A tyrosine near the N terminus stands out in this site on the target, the cyanophage baseplate Pam3 plug gp18 domain-containing protein. The site also offers hydrophobic side chains on β-strands and several acidic residues in loops. The binder is a nanobody (VHH). Every structure and every change in binding described here is a prediction, with nothing measured.

Target sequence: MDYIPIDKENLPEMFDIDLADETFKLKFAYNETGDFFTVDLFRPTGEEEDEEMIIGEKMVLNKPLWSDITDLSLPAPQLVPMDLSGIETRLTWDNFEKTVFLYINDQADDEDDPL

Starting nanobody: QWQLVESGGGLVQAGGSLRLSCTASGFTYILPAMGWYRQTAGNEREWVAWILRSGIKIYADSVKGRFTISRDNAKNTVYLQMNSLKPEDTAVYYCAAQKVDPTTGKKSQYWGQGTPVTVSS

Predicted structure:
Amino acid sequence: MDYIPIDKENLPEMFDIDLADETFKLKFAYNETGDFFTVDLFRPTGEEEDEEMIIGEKMVLNKPLWSDITDLSLPAPQLVPMDLSGIETRLTWDNFEKTVFLYINDQADDEDDPL
Amino acid sequence: QWQLVESGGGLVQAGGSLRLSCTASGFTYILPAMGWYRQTAGNEREWVAWILRSGIKIYADSVKGRFTISRDNAKNTVYLQMNSLKPEDTAVYYCAAQKVDPTTGKKSQYWGQGTPVTVSS
Repeated sequence: MDYIPIDKENLPEMFDIDLADETFKLKFAYNETGDFFTVDLFRPTGEEEDEEMIIGEKMVLNKPLWSDITDLSLPAPQLVPMDLSGIETRLTWDNFEKTVFLYINDQADDEDDPL
Repeated sequence: QWQLVESGGGLVQAGGSLRLSCTASGFTYILPAMGWYRQTAGNEREWVAWILRSGIKIYADSVKGRFTISRDNAKNTVYLQMNSLKPEDTAVYYCAAQKVDPTTGKKSQYWGQGTPVTVSS
């Protein structure tokens, strides 16, 4: 399963990503007071400003991003903060990019297939 | 043992282009997530671009529209096409590979030797 490589020391940071053959822009940020991360989702327009789709989505362990929202324009692959070892109970600064990663759940990306 | 070997660095004038290559060996089935970092003297390495196992591409905002990452699975090679180069792109460029162990949940990261790129004005 693929995950988005994020450098937590350089947040807030913005970058382009292709999801299901469509380009989106993600902006990641960290809230020091609450010890949690957020994601903003944009659609690039090729013009002066990108289209804001979702602003301030909190990254919650095992909760797919924007899963509470029904909008066909949102990216089809699920983005889910997960710990594959099953040890962690919450996404924090200390465990992000060590044991907890933002995974891309696309059935075509099953990394167990080639075994 | 994973081995990453970069090539294609050099001196180029501003506005020019270079193509970097990174050939990977020592993995068993599918190329891992691979990408490029760069480092100037006295600074930490900064990521530039990633291509994930699925082929998903991710770019830093500073190189968006100028750099293109690609992969040739038959050659186990990842490329970074760098266009419209600026003096600010001067750095040593490193190929990297990452994987997460599905049993332990821990990330392993592997580095090449680096290939210097100098963009003159």

Numbering is sequential along each chain, with no antibody scheme. At the start, the nanobody's CDR2 lies against target Asp2, Pro5 and the strand from Phe15 to Asp18, while CDR3 meets that tyrosine, Tyr3, and target Phe101. Each variant is made from and compared with the working design, the best one so far.

## Variant 1: L52I

L52I in CDR2 is predicted to be tolerated. Leucine rests against target Asp2, and its isomer also reaches Pro5. Nearby, binder Arg53 trades a backbone hydrogen bond to Asp2 for a salt bridge, binder Ser54 loses a hydrogen bond to Asp2, and binder Ile56 leaves target Ile104. Gains and losses may simply cancel, and the starting sequence remains the working design.

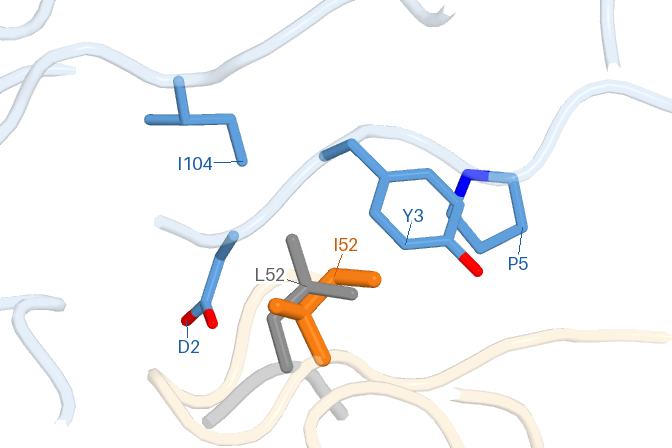
L52I beside target Asp2, Tyr3 and Pro5, with the old side chain in gray, the new one in orange and target residues in blue. In every panel, a dashed line is a polar contact in that particular model; the text goes by what most predictions agree on, which may be fewer bonds.

## Variant 2: I56V

I56V, also in CDR2, is predicted to diminish binding. Isoleucine sits against target Ile17 and Ile104, and valine, one carbon smaller, may fill this hydrophobic patch less well. The variant cannot be placed reliably, so its own contacts are unknown. Ile56 stays.

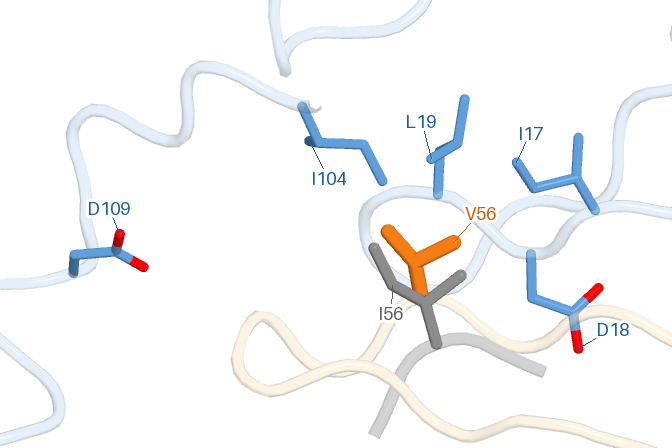
I56V with target Ile17, Leu19 and Ile104.

## Variant 3: P102N/G105N/K107Y

With P102N/G105N/K107Y in CDR3, the modelled interface deteriorates. In the working design, Pro102 grazes target Leu84, Gly105 skims target Ser85, Lys98, Thr99 and Phe101, and Lys107 leans on Phe101. Replacing both a proline and a glycine could reshape the loop, but no dependable complex emerges and no single substitution can be blamed. All three are dropped.

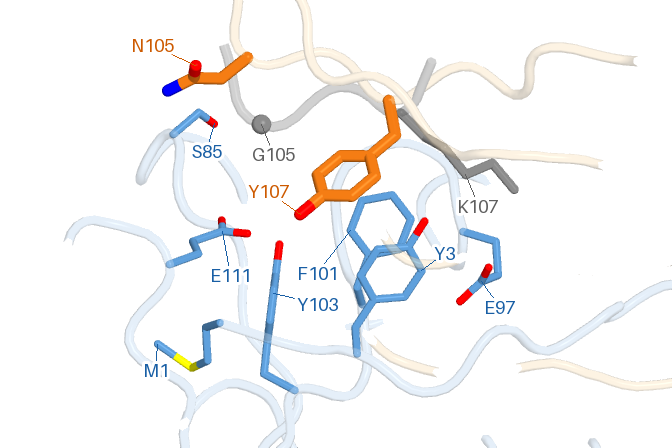
K107Y and G105N, overlaid on the earlier design's pose, near target Ser85, Glu97 and Phe101.

## Variant 4: W50V

The CDR2 substitution W50V is predicted to be damaging. Tryptophan lies against target Pro5, and a broad aromatic face is generally a good partner for a proline ring. Valine probably offers too little surface, although the variant's binding mode is uncertain. Trp50 is kept.

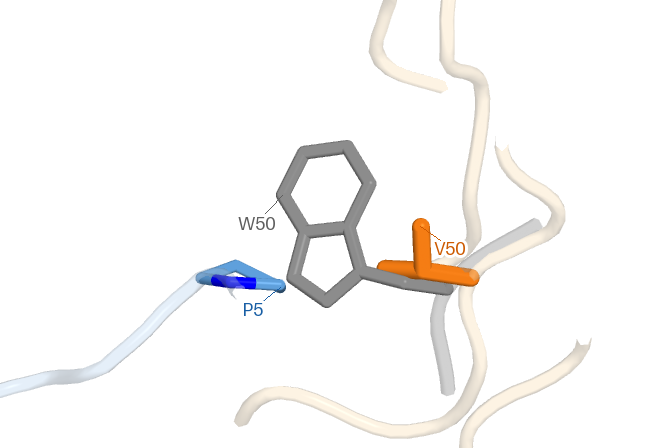
W50V next to target Pro5.

## Variant 5: Y29W/I56L/K106D

Y29W/I56L/K106D, one substitution in each CDR, is predicted to diminish binding. Beforehand, binder Tyr29 contacts target Pro114, Ile56 contacts target Ile17 and Ile104, and Lys106 only brushes target Lys98. Ring size, branching and charge change together, and without a trustworthy pose their effects are hard to interpret. None is carried forward.

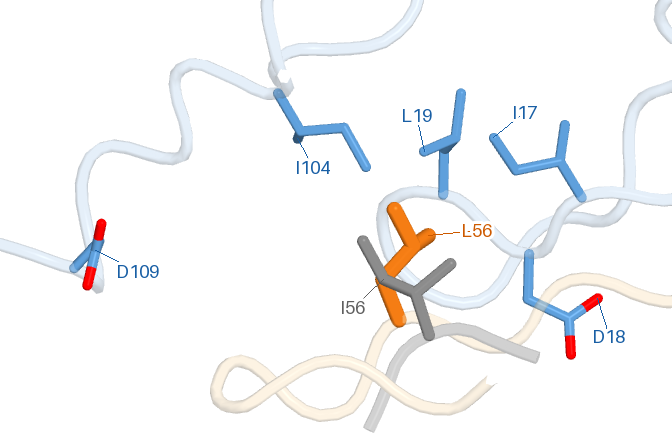
I56L among target Ile17, Leu19 and Ile104.

## Variant 6: S54G/T103V/G105S

The modelled interface improves with S54G/T103V/G105S, which becomes the working design. In CDR2, Gly54 gives up serine's side-chain hydrogen bond to target Asp2 but keeps the backbone one. In CDR3, Val103 stays peripheral, grazing target Leu84 as well as Ser85.

Binder position 105 changes most. Where glycine hardly engages, serine nestles against target Asp83, Leu84, Ser85 and Thr99, forming hydrogen bonds to Asp83 and to the backbones of Leu84 and Thr99. That makes it the likeliest contributor, though this variant alone cannot assign credit.

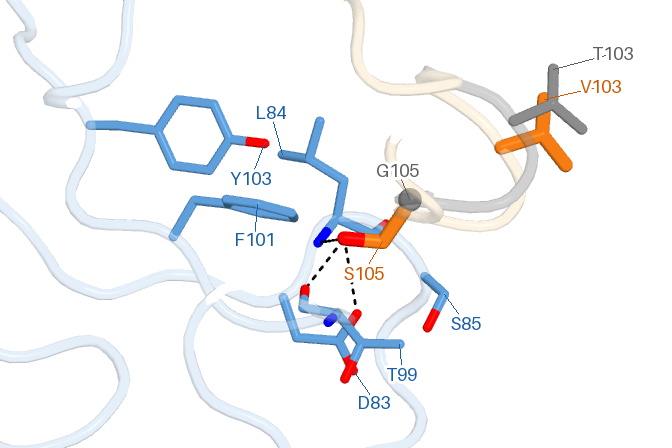
G105S and T103V with target Asp83, Leu84, Ser85 and Thr99.

## Variant 7: V103T

Reverting this CDR3 position with V103T leaves predicted binding about the same. Valine lightly touches target Leu84 and Ser85, and the similarly shaped threonine only Ser85. Binder Ser105 also loses its packing against target Asp83, at no evident cost. Valine therefore seems to explain little of the previous gain, but it stays in the working design.

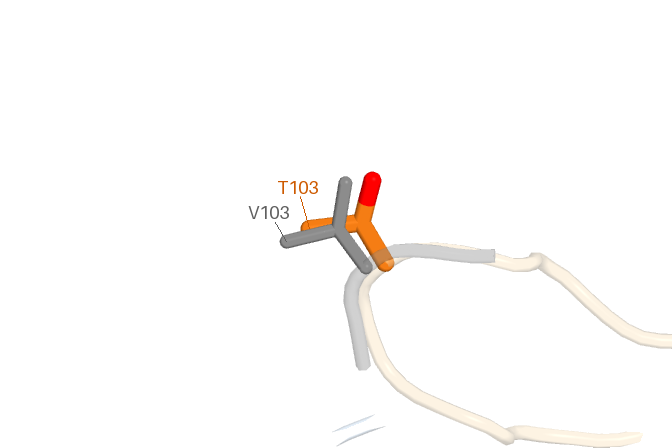
V103T, with no target residue close enough to be drawn.

## Variant 8: K106E

K106E, a charge reversal in CDR3, is predicted to be tolerated. Both side chains make only glancing contact with target Lys98 and Thr99. Glutamate could in principle pair with that lysine, but no salt bridge appears, suggesting that charge matters little here. Lys106 is retained.

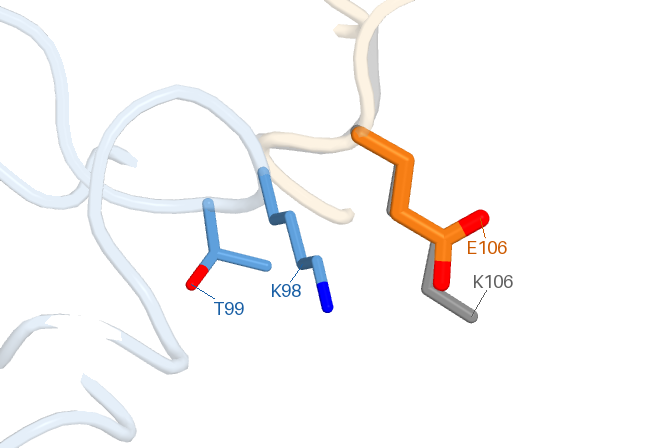
K106E near target Lys98 and Thr99.

## Variant 9: V100Y

V100Y in CDR3 is predicted to be severely damaging. Valine fits against two target aromatic rings, Tyr3 and Phe101, whereas the tyrosine variant finds no convincing placement. The space between loop and target probably suits a compact hydrophobic group and cannot take another ring. Val100 stays.

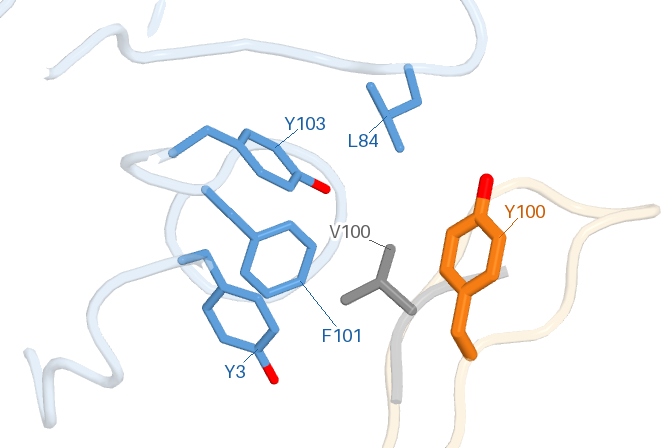
V100Y, superimposed on the earlier design's pose, with target Tyr3, Leu84, Phe101 and Tyr103.

## Variant 10: S105G

When S105G restores the original CDR3 glycine, the modelled interface deteriorates. The hydrogen bonds to target Asp83, Leu84 and Thr99 vanish, leaving faint contact with target Lys98 and Phe101. A salt bridge between binder Lys64 and target Asp16 also goes. This single reversion shows that Ser105 contributes to the predicted gain in variant 6, plausibly by tying CDR3 to two target loops. The serine is kept.

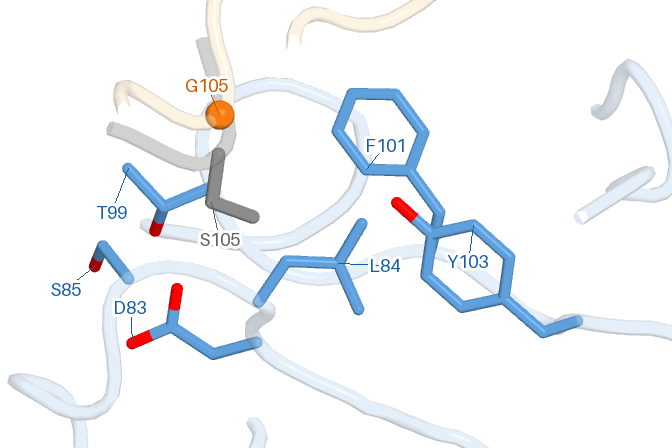
S105G beside target Asp83, Leu84, Thr99 and Phe101.

## Variant 11: Y59R/T104Y/K107V

Y59R/T104Y/K107V, spanning CDR2 and CDR3, is predicted to diminish binding sharply. In the working design, Tyr59 only skims target Phe15 and Asp16, and Thr104 target Ser85. Lys107 does more, forming a salt bridge with target Glu97 and lying against Phe101. Valine cannot make that bridge, which is one plausible cause, but the substitutions come together and yield no reliable complex. The set is discarded.

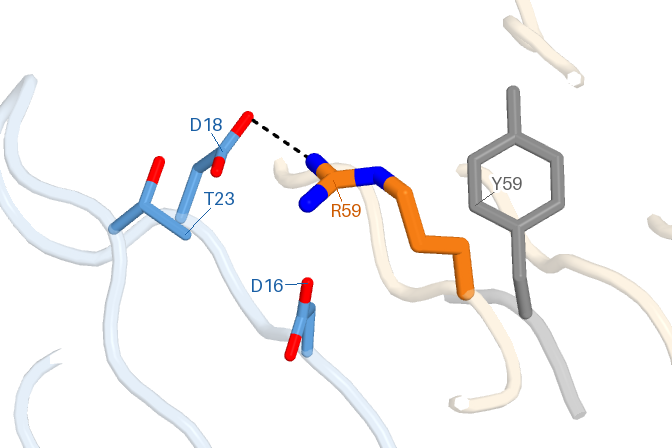
Y59R with target Asp16, Asp18 and Thr23.

## Variant 12: I58R/Y59F/S105K

The modelled interface deteriorates greatly with I58R/Y59F/S105K, again in CDR2 and CDR3. Binder Ile58 normally covers target Phe15 and Ile17, an unwelcoming surface for a charge, while Tyr59 is marginal. Lysine is probably too long for the niche that serine occupies beside target Asp83. Either new charged residue could be responsible, but the variant's pose is unresolved. The working design is unchanged.

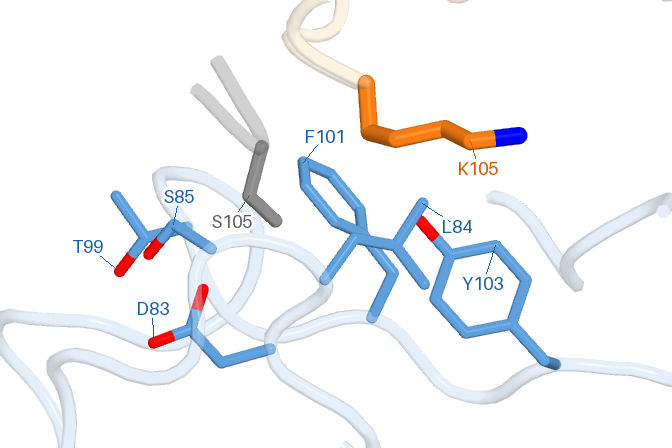
S105K, laid onto the earlier design's pose, near target Asp83, Leu84, Ser85 and Thr99.

## Variant 13: P32D

P32D in CDR1 is predicted to boost binding substantially, and it joins the working design. Proline has no consistent target contact, whereas aspartate settles against target Tyr3. Elsewhere, framework Tyr37 gains packing and a hydrogen bond with target Asp7, and binder Lys107 gains a hydrogen bond to the backbone of target Glu97. Binder Arg53 loses its backbone bond to target Asp2, and binder Ile56 its contact with target Ile104.

The aspartate's own contact seems too modest to explain so large an effect. Removing proline's backbone constraint may let the nanobody seat itself differently.

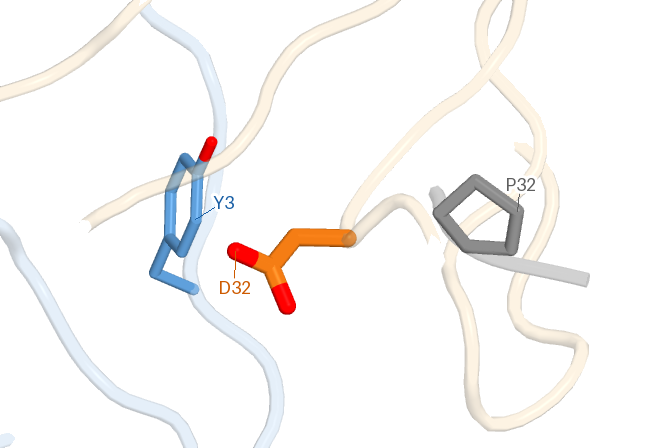
P32D next to target Tyr3.

## Variant 14: K106L

Predicted binding holds steady with K106L in CDR3. Leucine rests on target Thr99, where lysine only brushes it and Lys98. The closer contact brings no clear benefit, which fits a permissive position at the edge of the interface. The working design keeps Lys106.

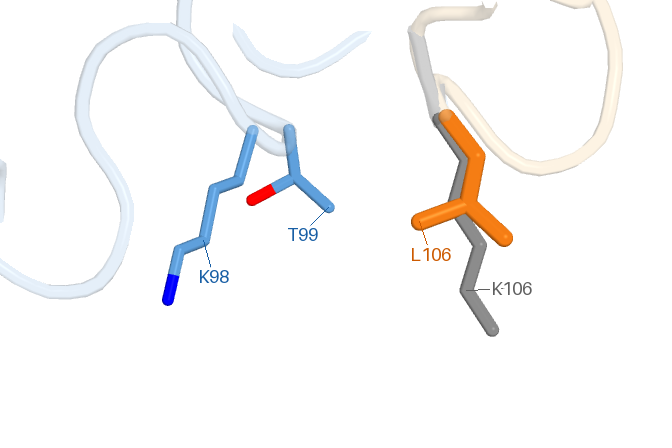
K106L beside target Lys98 and Thr99.

## Variant 15: R53H

R53H in CDR2 is predicted to be tolerated. Arginine now makes only slight contact with target Asp2, and histidine does the same. With no salt bridge in this working design, there is apparently little to lose despite the nearby acid. Arg53 remains.

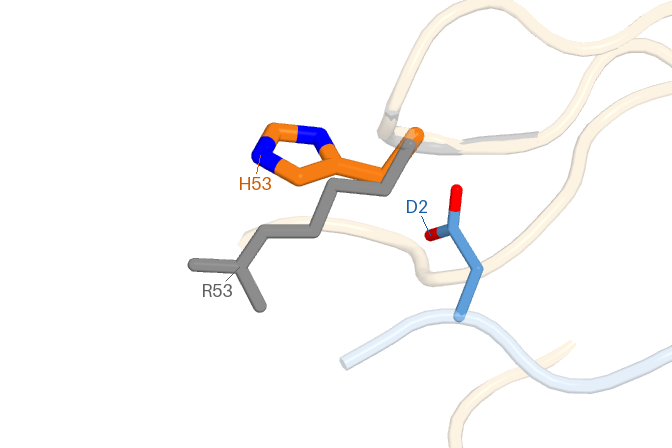
R53H near target Asp2.

## Variant 16: S105Y

S105Y in CDR3 is predicted to be damaging. Tyrosine still touches target Leu84 and Ser85 but makes none of serine's hydrogen bonds. Binder Lys107 loses its bonds to the backbones of target Glu97 and Lys98, and binder Lys64 its salt bridge with target Asp16. CDR2 regains backbone bonds to target Asp16 and Asp18 and contact with Ile104, evidently without compensating. The bulky ring may push CDR3 out of position, and it is not adopted.

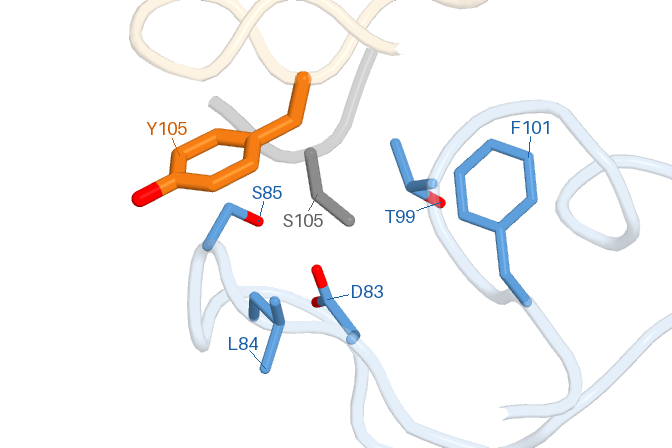
S105Y with target Asp83, Leu84, Ser85 and Thr99.

## Variant 17: L52T/Q98F/S105T

With L52T/Q98F/S105T in CDR2 and CDR3, the modelled interface deteriorates severely. Binder Leu52 ordinarily contacts target Asp2 and Pro5, binder Gln98 hydrogen-bonds to target Tyr3, and Ser105 sits between target Asp83 and Thr99. Phenylalanine cannot replace glutamine's bond, while threonine offers less hydrophobic surface at 52 and may crowd 105. No credible pose is available to distinguish these explanations, and all three substitutions are dropped.

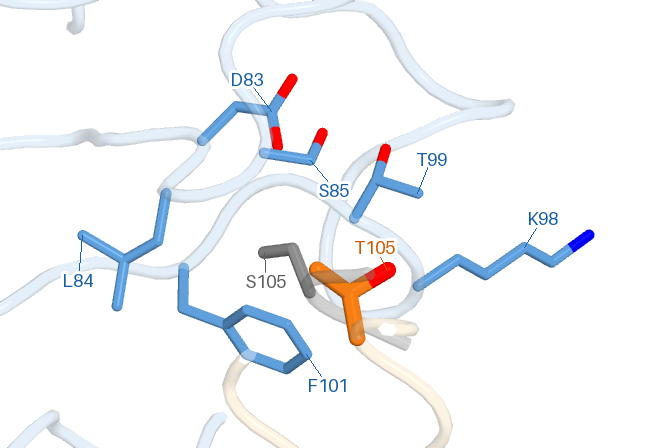
S105T, placed on the earlier design's pose, among target Asp83, Leu84, Ser85 and Thr99.

## Variant 18: W50V

Repeated in the current working design, W50V in CDR2 is again predicted to diminish binding. This time valine is seen to touch target Pro5, as tryptophan does, but binder Tyr37 loses its hydrogen bond and packing with target Asp7. Added CDR2 contacts with target Ile4, Asp16 and Ile104 do not make up the difference. Merely reaching Pro5 seems insufficient, and the large ring may also help position the neighbouring framework. Trp50 stays.

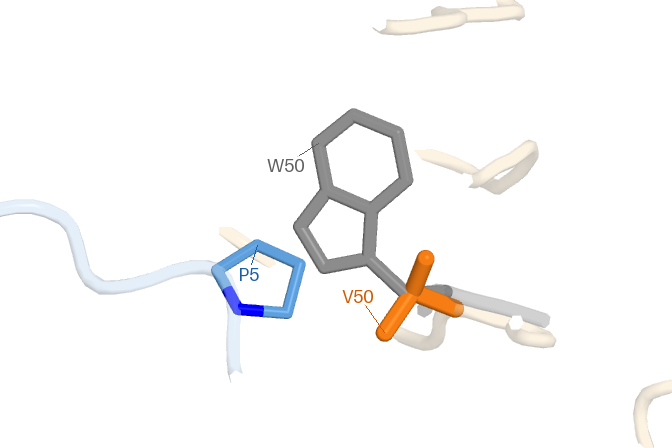
W50V alongside target Pro5.

## What the target wants

The best design overall is variant 13, which carries P32D/S54G/T103V/G105S and is predicted to bind far better than the start.

Final nanobody: QWQLVESGGGLVQAGGSLRLSCTASGFTYILDAMGWYRQTAGNEREWVAWILRGGIKIYADSVKGRFTISRDNAKNTVYLQMNSLKPEDTAVYYCAAQKVDPVTSKKSQYWGQGTPVTVSS

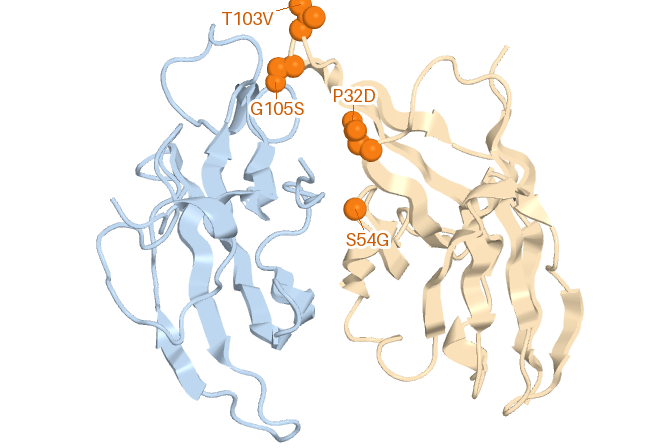
The whole final complex, with the target in pale blue, the binder in pale orange and side chains that differ from the start as orange spheres.

The predictions favor aspartate over proline at binder position 32, beside target Tyr3, and a small hydrogen-bonding serine at 105, between the target loops carrying Asp83 and Thr99. They also favor hydrophobic side chains matched in size to their patches: a broad Trp50 on target Pro5, isoleucine over valine at 56 near target Ile17, and a compact Val100 against target Tyr3 and Phe101.

Other binder contacts look worth preserving, although no single substitution tests them. Trp47 and Ile58 cover target Phe15, Tyr37 and Gln98 hydrogen-bond to target Asp7 and Tyr3 respectively, and Lys64 and Lys107 pair with target Asp16 and Glu97.

Binder positions 53, 103 and 106 accept the alternatives tried, and 52 accepts isoleucine. The predictions argue against shrinking 50 or 56, placing a bulky ring at 100 or 105, and stripping the side chain from 105.